Designing a nanobody against a bacterial PqqD family protein

The target is a bacterial protein of the PqqD family, and the sequence used here may be just one domain of it. The binding site combines strands near its N-terminus with a short helix and flanking loops near its C-terminus.

The target sequence is: MKPETRLGPNTADVAAKVIDGEAIIMNLANGLYFSMDEVGSAVWEMVEAGFSLGEMSDRLQARYDADRETIAGDVNRIAQQLLDEGLVVETEADAPLNDGPGGDGGGGSYAAPTLNRYDDMADLLALDPPMPGLGALPE

The binder is a nanobody, and its starting sequence is: DVQLVESGGGLVQPGGSLRLSCAASESSFGGYAAAWYRQGPGEQRELVAVILPGDVTFYADSVKGRFTISRDNAKNMVYLLMSNLRPEDTAVYYCNRNSGAPWGQGTQVTVSS

Folding the sequences together gives this model.
Amino acid sequence: MKPETRLGPNTADVAAKVIDGEAIIMNLANGLYFSMDEVGSAVWEMVEAGFSLGEMSDRLQARYDADRETIAGDVNRIAQQLLDEGLVVETEADAPLNDGPGGDGGGGSYAAPTLNRYDDMADLLALDPPMPGLGALPE
Amino acid sequence: DVQLVESGGGLVQPGGSLRLSCAASESSFGGYAAAWYRQGPGEQRELVAVILPGDVTFYADSVKGRFTISRDNAKNMVYLLMSNLRPEDTAVYYCNRNSGAPWGQGTQVTVSS
């Protein structure tokens, strides 16, 4: 994806929260839920704020002790994973919706973000269309 | 296998409150996720609330601000605190925490003036 690309949450299907540096994201269309810690949770907050991928990389470089090329590659990778899982959609905005997450100061230890995927609740969390018999109790 | 037992339902007036409980009969639930569902007369079962790892919670729009899901891992219990109940909350309430786990019998909540 290009650095000027902006993504937003897929609010039609997705519920998400960030608590204590962890993002938890639930896709109600398929019942999967996901987690990202520290760097990934900051990326999710910047997605909510409407930052471009380039702006996300700039903000992460100011906050963490990794080089810009490493951060930009990781941002592009995680953004593609979020898009592939239907958690985000591309937006047409020209600027962020707000100032996004606050920084904690520079020089923090960087870890590449990961999107952790969980399916242990999949058929319990999925939004089913009305279909007699198929959505009934498993017994 | 795990058997889930819902309890705490009853007859209550509009605006009232109830706390539902979900117990596992033999061992801890699977992962740390759990959910409450309800099924009204002639309706499909619908998701009401979910609690995910880190005690992250989500609610159906129809109950947001009125219901609270919680758990006590030491007691292997999941709860649903229901406040400001309305007649449309009338349903059998079920809990579950793992795809493929059998449903319990549920607990009836009836909200009637």

Residues are numbered sequentially along each chain, without an antibody numbering scheme. All structures and effects here come from a structural model, so they are plausible predictions that no experiment has checked.

At the start, the binder's CDR2 lies across the target's strands, while CDR3 and several framework residues meet the helix. Each variant makes one mutation in the running best and is compared with it.

What happens when the binder takes p.Tyr59Trp in CDR2? Predicted affinity rises. Tyr59 has no lasting contact with the target, whereas tryptophan rests against the target's Leu137 and forms a main-chain hydrogen bond with its Gly135. The larger ring plausibly offers this loop more nonpolar surface, though the binder also shifts its pose, so the gain may not be purely local. This variant becomes the running best.

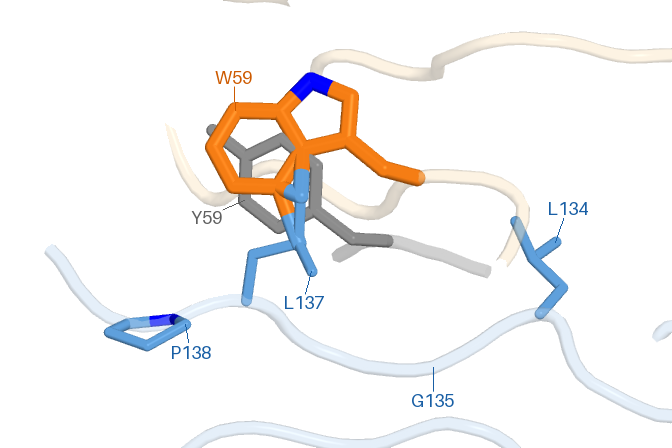
The p.Tyr59Trp mutation, with the old side chain in gray, the new one in orange and the target's Leu134, Gly135, Leu137 and Pro138 in blue. Dashes in these pictures mark polar contacts in a single prediction; the discussion ignores those that don't recur across predictions.

How does p.Ser99Gln in CDR3 fare? It is predicted to bind worse. Ser99 hydrogen-bonds to the backbone of the target's Asp120, Ala122 and Asp123, at the start of the helix. With glutamine, the model cannot place the binder reliably, so the new contacts are unknown. A longer side chain may not fit where serine sits so near the target's main chain. Serine stays.

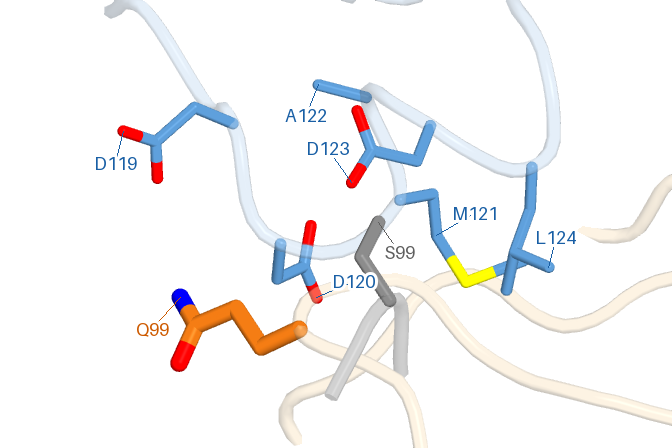
The p.Ser99Gln variant laid onto the earlier pose, with target residues Asp119 to Leu124.

Back in CDR2, what does p.Phe58Leu do? The variant is far less likely to bind, by the model. Phe58 lies against the target's Ala15, Ala16 and Met26 and the loop from Leu134 to Ala136, and the leucine variant has no dependable pose. Leucine is also hydrophobic, so the patch probably needs the breadth of a flat ring as well. Phenylalanine is kept.

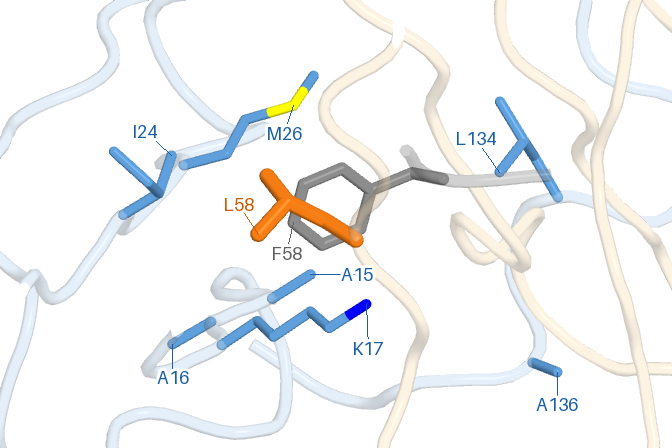
The p.Phe58Leu mutation with target residues including Ala15, Ala16, Met26, Leu134 and Ala136.

What about p.Ala34Pro in CDR1? It is predicted to destabilize the complex greatly. Ala34 only grazes the target's Met121, and no reliable pose emerges with proline. So small a contact hardly explains the loss. More likely proline, which restricts the backbone and lacks an amide hydrogen, disturbs the nanobody's own structure. The mutation is dropped.

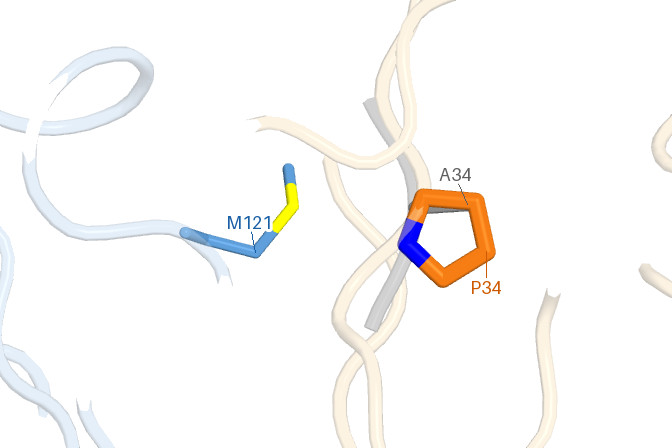
The p.Ala34Pro variant laid onto the earlier pose, with the target's Met121.

And p.Asn98Lys in CDR3? This variant is expected to be a stronger binder. Both asparagine and lysine just brush the target's Asp120, Met121 and Leu124, so the contacts do not account for the gain. A positive charge may suit a stretch that carries Asp119, Asp120 and Asp123, although no salt bridge appears. Lys98 joins Trp59 in the running best.

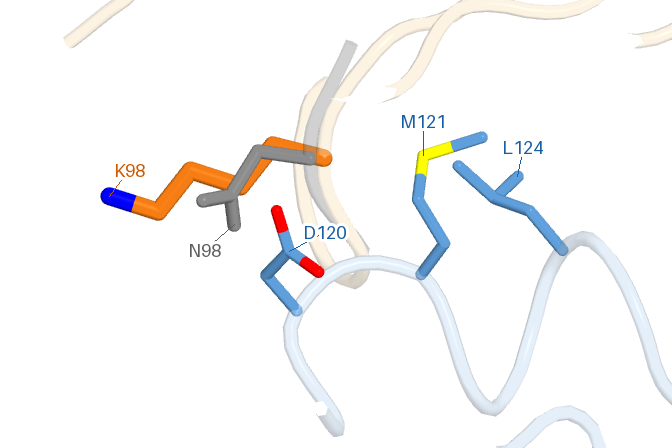
The p.Asn98Lys mutation with the target's Asp120, Met121 and Leu124.

What follows from p.Phe58Gln in CDR2? Predicted affinity falls steeply. In the running best, the ring covers the target's Ala15, Ala16, Lys17 and Met26, while glutamine makes only glancing contact with Ala15 and Met26. A flexible, polar side chain seems a poor cover for this largely nonpolar surface. As with leucine, giving up the ring is costly, and Phe58 remains.

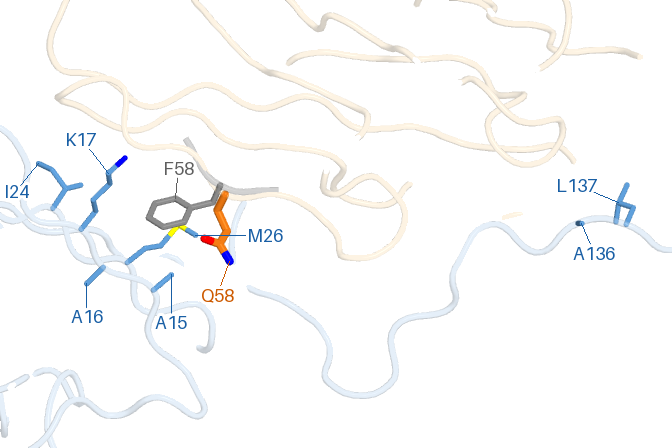
The p.Phe58Gln mutation with target residues including Ala15, Ala16, Lys17 and Met26.

Where does p.Lys98Phe in CDR3 lead? It is expected to give a weaker binder. Phenylalanine presses against the target's Asp120 but loses lysine's light contacts with Met121 and Leu124. Closer contact need not help when it sets a nonpolar ring against an acidic residue, and the result fits the idea that charge matters here. Lysine is retained.

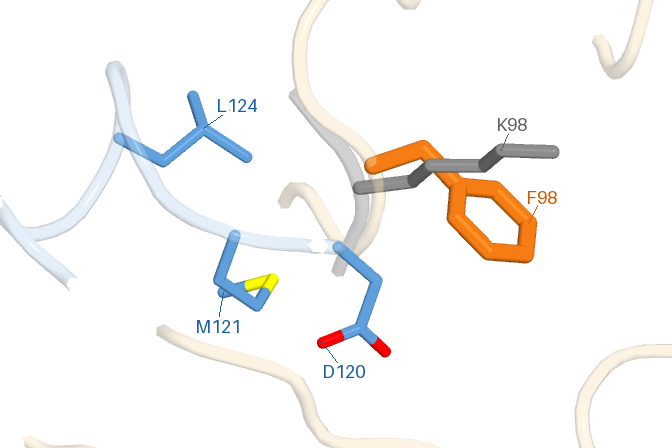
The p.Lys98Phe mutation with the target's Asp120, Met121 and Leu124.

How does the complex respond to p.Ala33Asp in CDR1? The variant is predicted to bind much worse. The binder's Ala33 nestles against the target's Tyr33 and Met121, and with aspartate the model settles on no trustworthy pose. Added bulk and a charge that is costly to bury could both contribute, as could repulsion from the target's nearby Asp120. Alanine stays.

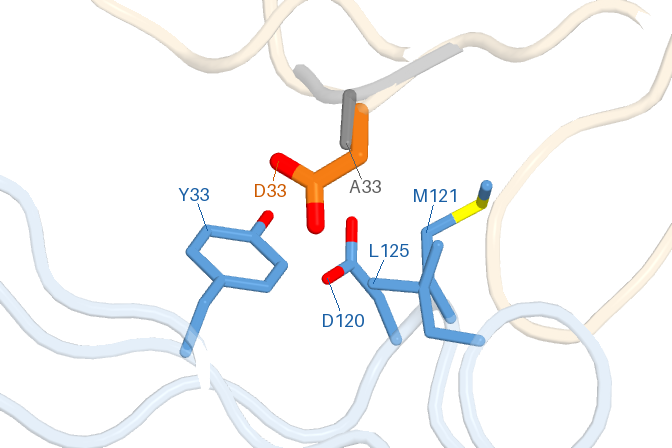
The p.Ala33Asp variant laid onto the earlier pose, with the target's Tyr33, Asp120, Met121 and Leu125.

What comes of p.Thr57Glu in CDR2? Predicted affinity is about the same. Thr57 makes no consistent target contact in the running best, and glutamate merely skims the target's Leu137. The side chain probably faces mostly solvent, where either polar residue is comfortable. The running best keeps threonine.

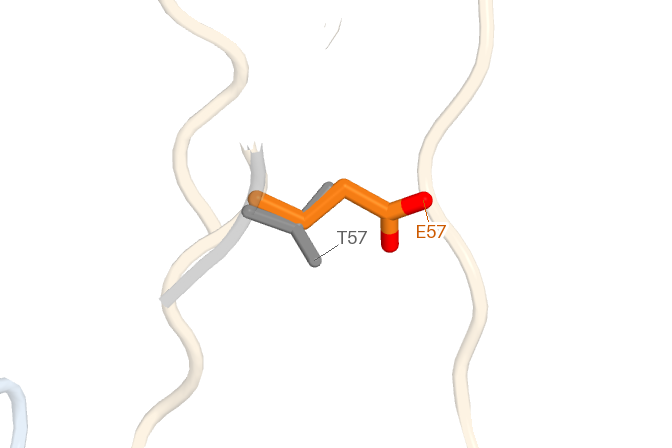
The p.Thr57Glu mutation, with no target residue near enough to be drawn.

What is the effect of p.Arg97Leu in CDR3? The variant is less likely to bind, by the model. Arginine lightly touches the target's Asp120, Met121 and Leu124, and leucine reaches only the first two. The binder's Ala33 gains a backbone hydrogen bond to the target's Tyr33, but that does not compensate. Losing a positive charge near the acidic stretch may be the cost, as at position 98. Arg97 is kept.

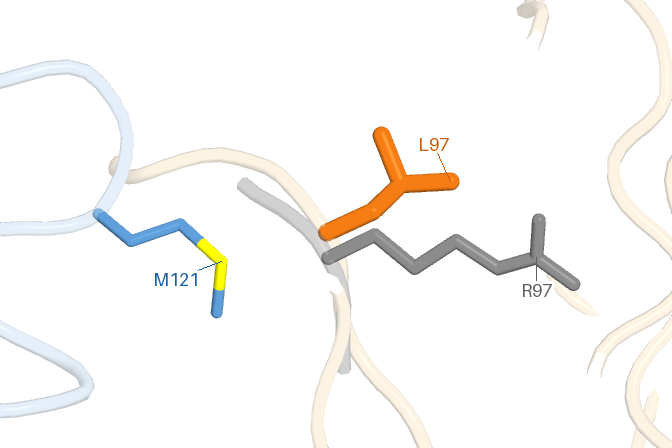
The p.Arg97Leu mutation with the target's Met121.

How does p.Ser99Phe in CDR3 compare? It is predicted to destabilize the complex severely. Serine's hydrogen bonds to the backbone of the target's Asp120, Ala122 and Asp123 give way to a pose too uncertain to interpret. Phenylalanine has no side-chain group to replace the hydroxyl and is probably too bulky for the space. It is not carried forward.

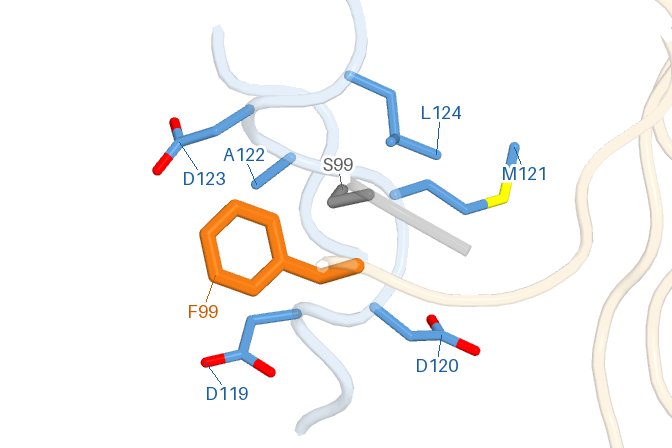
The p.Ser99Phe mutation with target residues Asp119 to Leu124.

And p.Ser99Asn at the same position? Predicted affinity falls. Yet asparagine preserves the hydrogen bonds to the backbone of the target's Asp120, Ala122 and Asp123, adds one to that of Asp119, and lies against Asp120, Met121 and Asp123. These contacts do not explain the loss. Perhaps even this modest increase in size strains the fit, so serine stays.

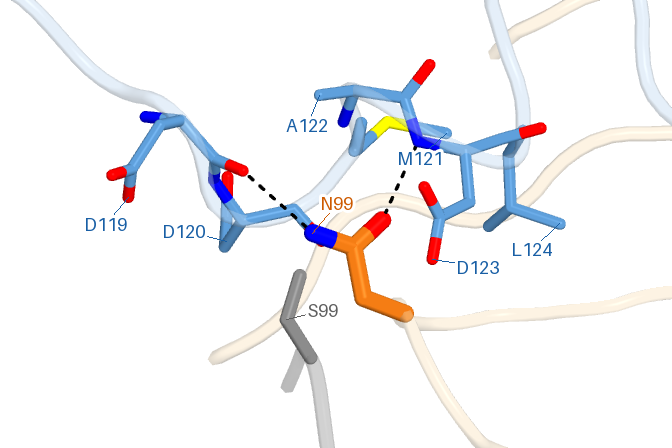
The p.Ser99Asn mutation with target residues Asp119 to Leu124.

What does p.Gly54Lys in CDR2 bring? It is predicted to stabilize the complex. Glycine has no side chain and no regular target contact, whereas lysine lies along the target's Glu22 and forms a salt bridge with it. Its length and charge appear to extend the interface to a previously unused partner. Lys54 joins Trp59 and Lys98 in the running best.

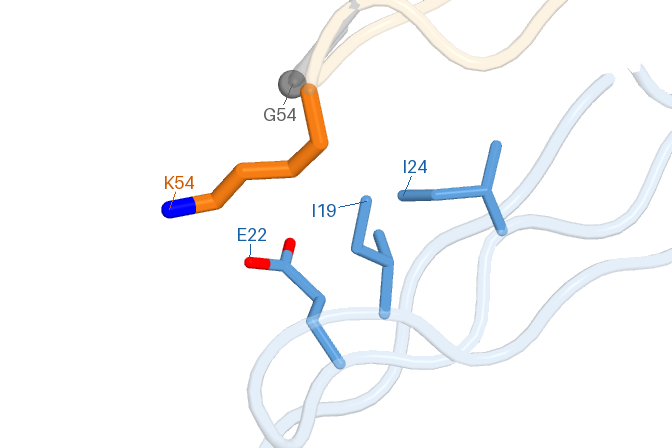
The p.Gly54Lys mutation with the target's Ile19, Glu22 and Ile24.

What happens with p.Gly100Leu in CDR3? The variant is predicted to bind worse. Gly100 grazes the target's Asp123, while leucine finds no stable contact, and the binder's neighboring Ser99 loses a hydrogen bond to Asp123. Glycine may permit a backbone shape that positions the serine, and it is retained.

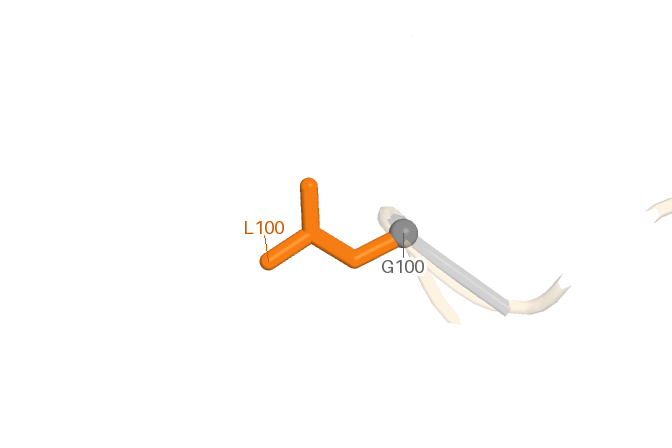
The p.Gly100Leu mutation, with no target residue near enough to be drawn.

How does p.Ser99Tyr in CDR3 turn out? It is expected to be a far weaker binder. Serine's hydrogen bonds to the target's Asp120, Ala122 and Asp123 vanish, leaving tyrosine in faint contact with Asp120. The binder's Lys98 now leans on Asp120, but its Trp103 comes away from the target's Leu124. A hydroxyl at the end of a large ring apparently cannot stand in for one close to the backbone. Ser99 remains.

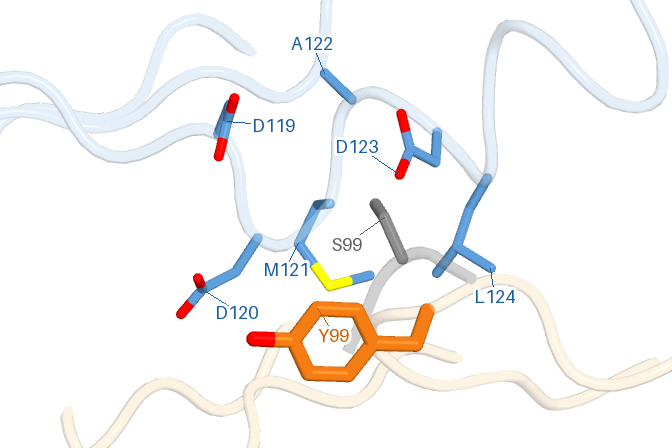
The p.Ser99Tyr mutation with target residues Asp119 to Leu124.

What about p.Ala33Ile in CDR1? Predicted affinity falls sharply. In the running best, alanine rests on the target's Tyr33, and isoleucine touches both Tyr33 and Met121. The extra contact does not explain the loss, but a branched side chain may crowd a tight space. Since charged aspartate and nonpolar isoleucine both fare badly, size is the likely shared problem. Alanine is kept.

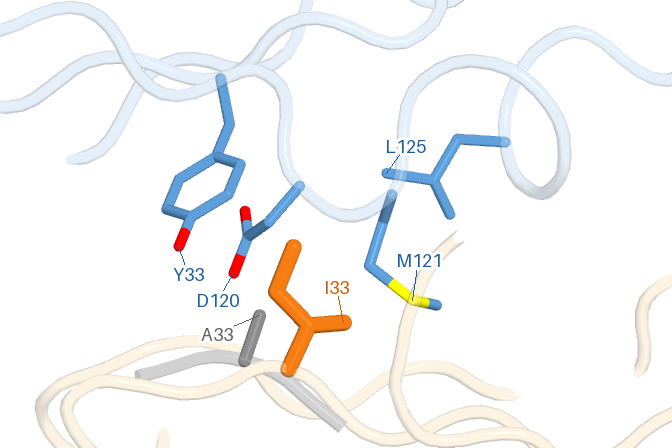
The p.Ala33Ile mutation with the target's Tyr33, Asp120, Met121 and Leu125.

The best design overall carries p.Gly54Lys, p.Tyr59Trp and p.Asn98Lys. It is predicted to bind far better than the starting nanobody, with moderate confidence in the modelled interface.

Its sequence is: DVQLVESGGGLVQPGGSLRLSCAASESSFGGYAAAWYRQGPGEQRELVAVILPKDVTFWADSVKGRFTISRDNAKNMVYLLMSNLRPEDTAVYYCNRKSGAPWGQGTQVTVSS

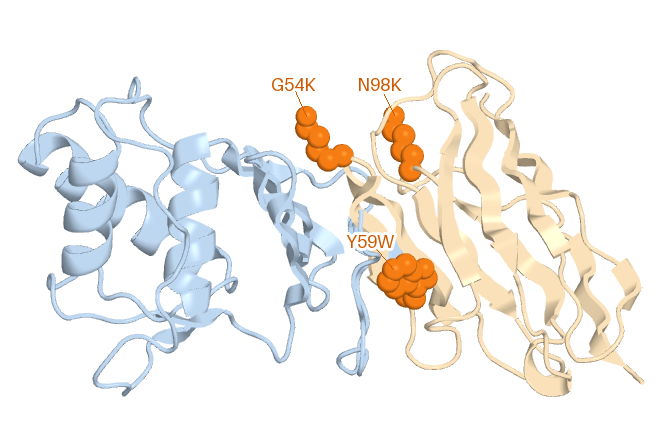
The whole final complex, with the target in pale blue, the binder in pale orange and the side chains that differ from the start as orange spheres.

What, then, does this target want from a binder? On its strands, the predictions favor nonpolar cover from CDR2, especially the ring of Phe58 over the target's Ala15, Ala16 and Met26, with tryptophan next door at 59 reaching the target's Leu137. The binder's Leu52, Pro53 and Val56 also cover the strands, while its Tyr37, Val50, Asn96 and Trp103 meet the target's Leu124 and Leu125, though none of these positions is varied here.

At the start of the helix, the predictions favor a small hydrogen-bonding serine at binder position 99, followed by glycine. They also favor positive charge near the target's acidic residues: lysine at 54 for Glu22 and, with less direct evidence, Arg97 and Lys98 near Asp120. Position 57 accepts either threonine or glutamate. The changes they argue against are larger side chains at binder positions 33, 99 and 100, proline at 34, nonpolar replacements at 97 and 98, and loss of the ring at 58.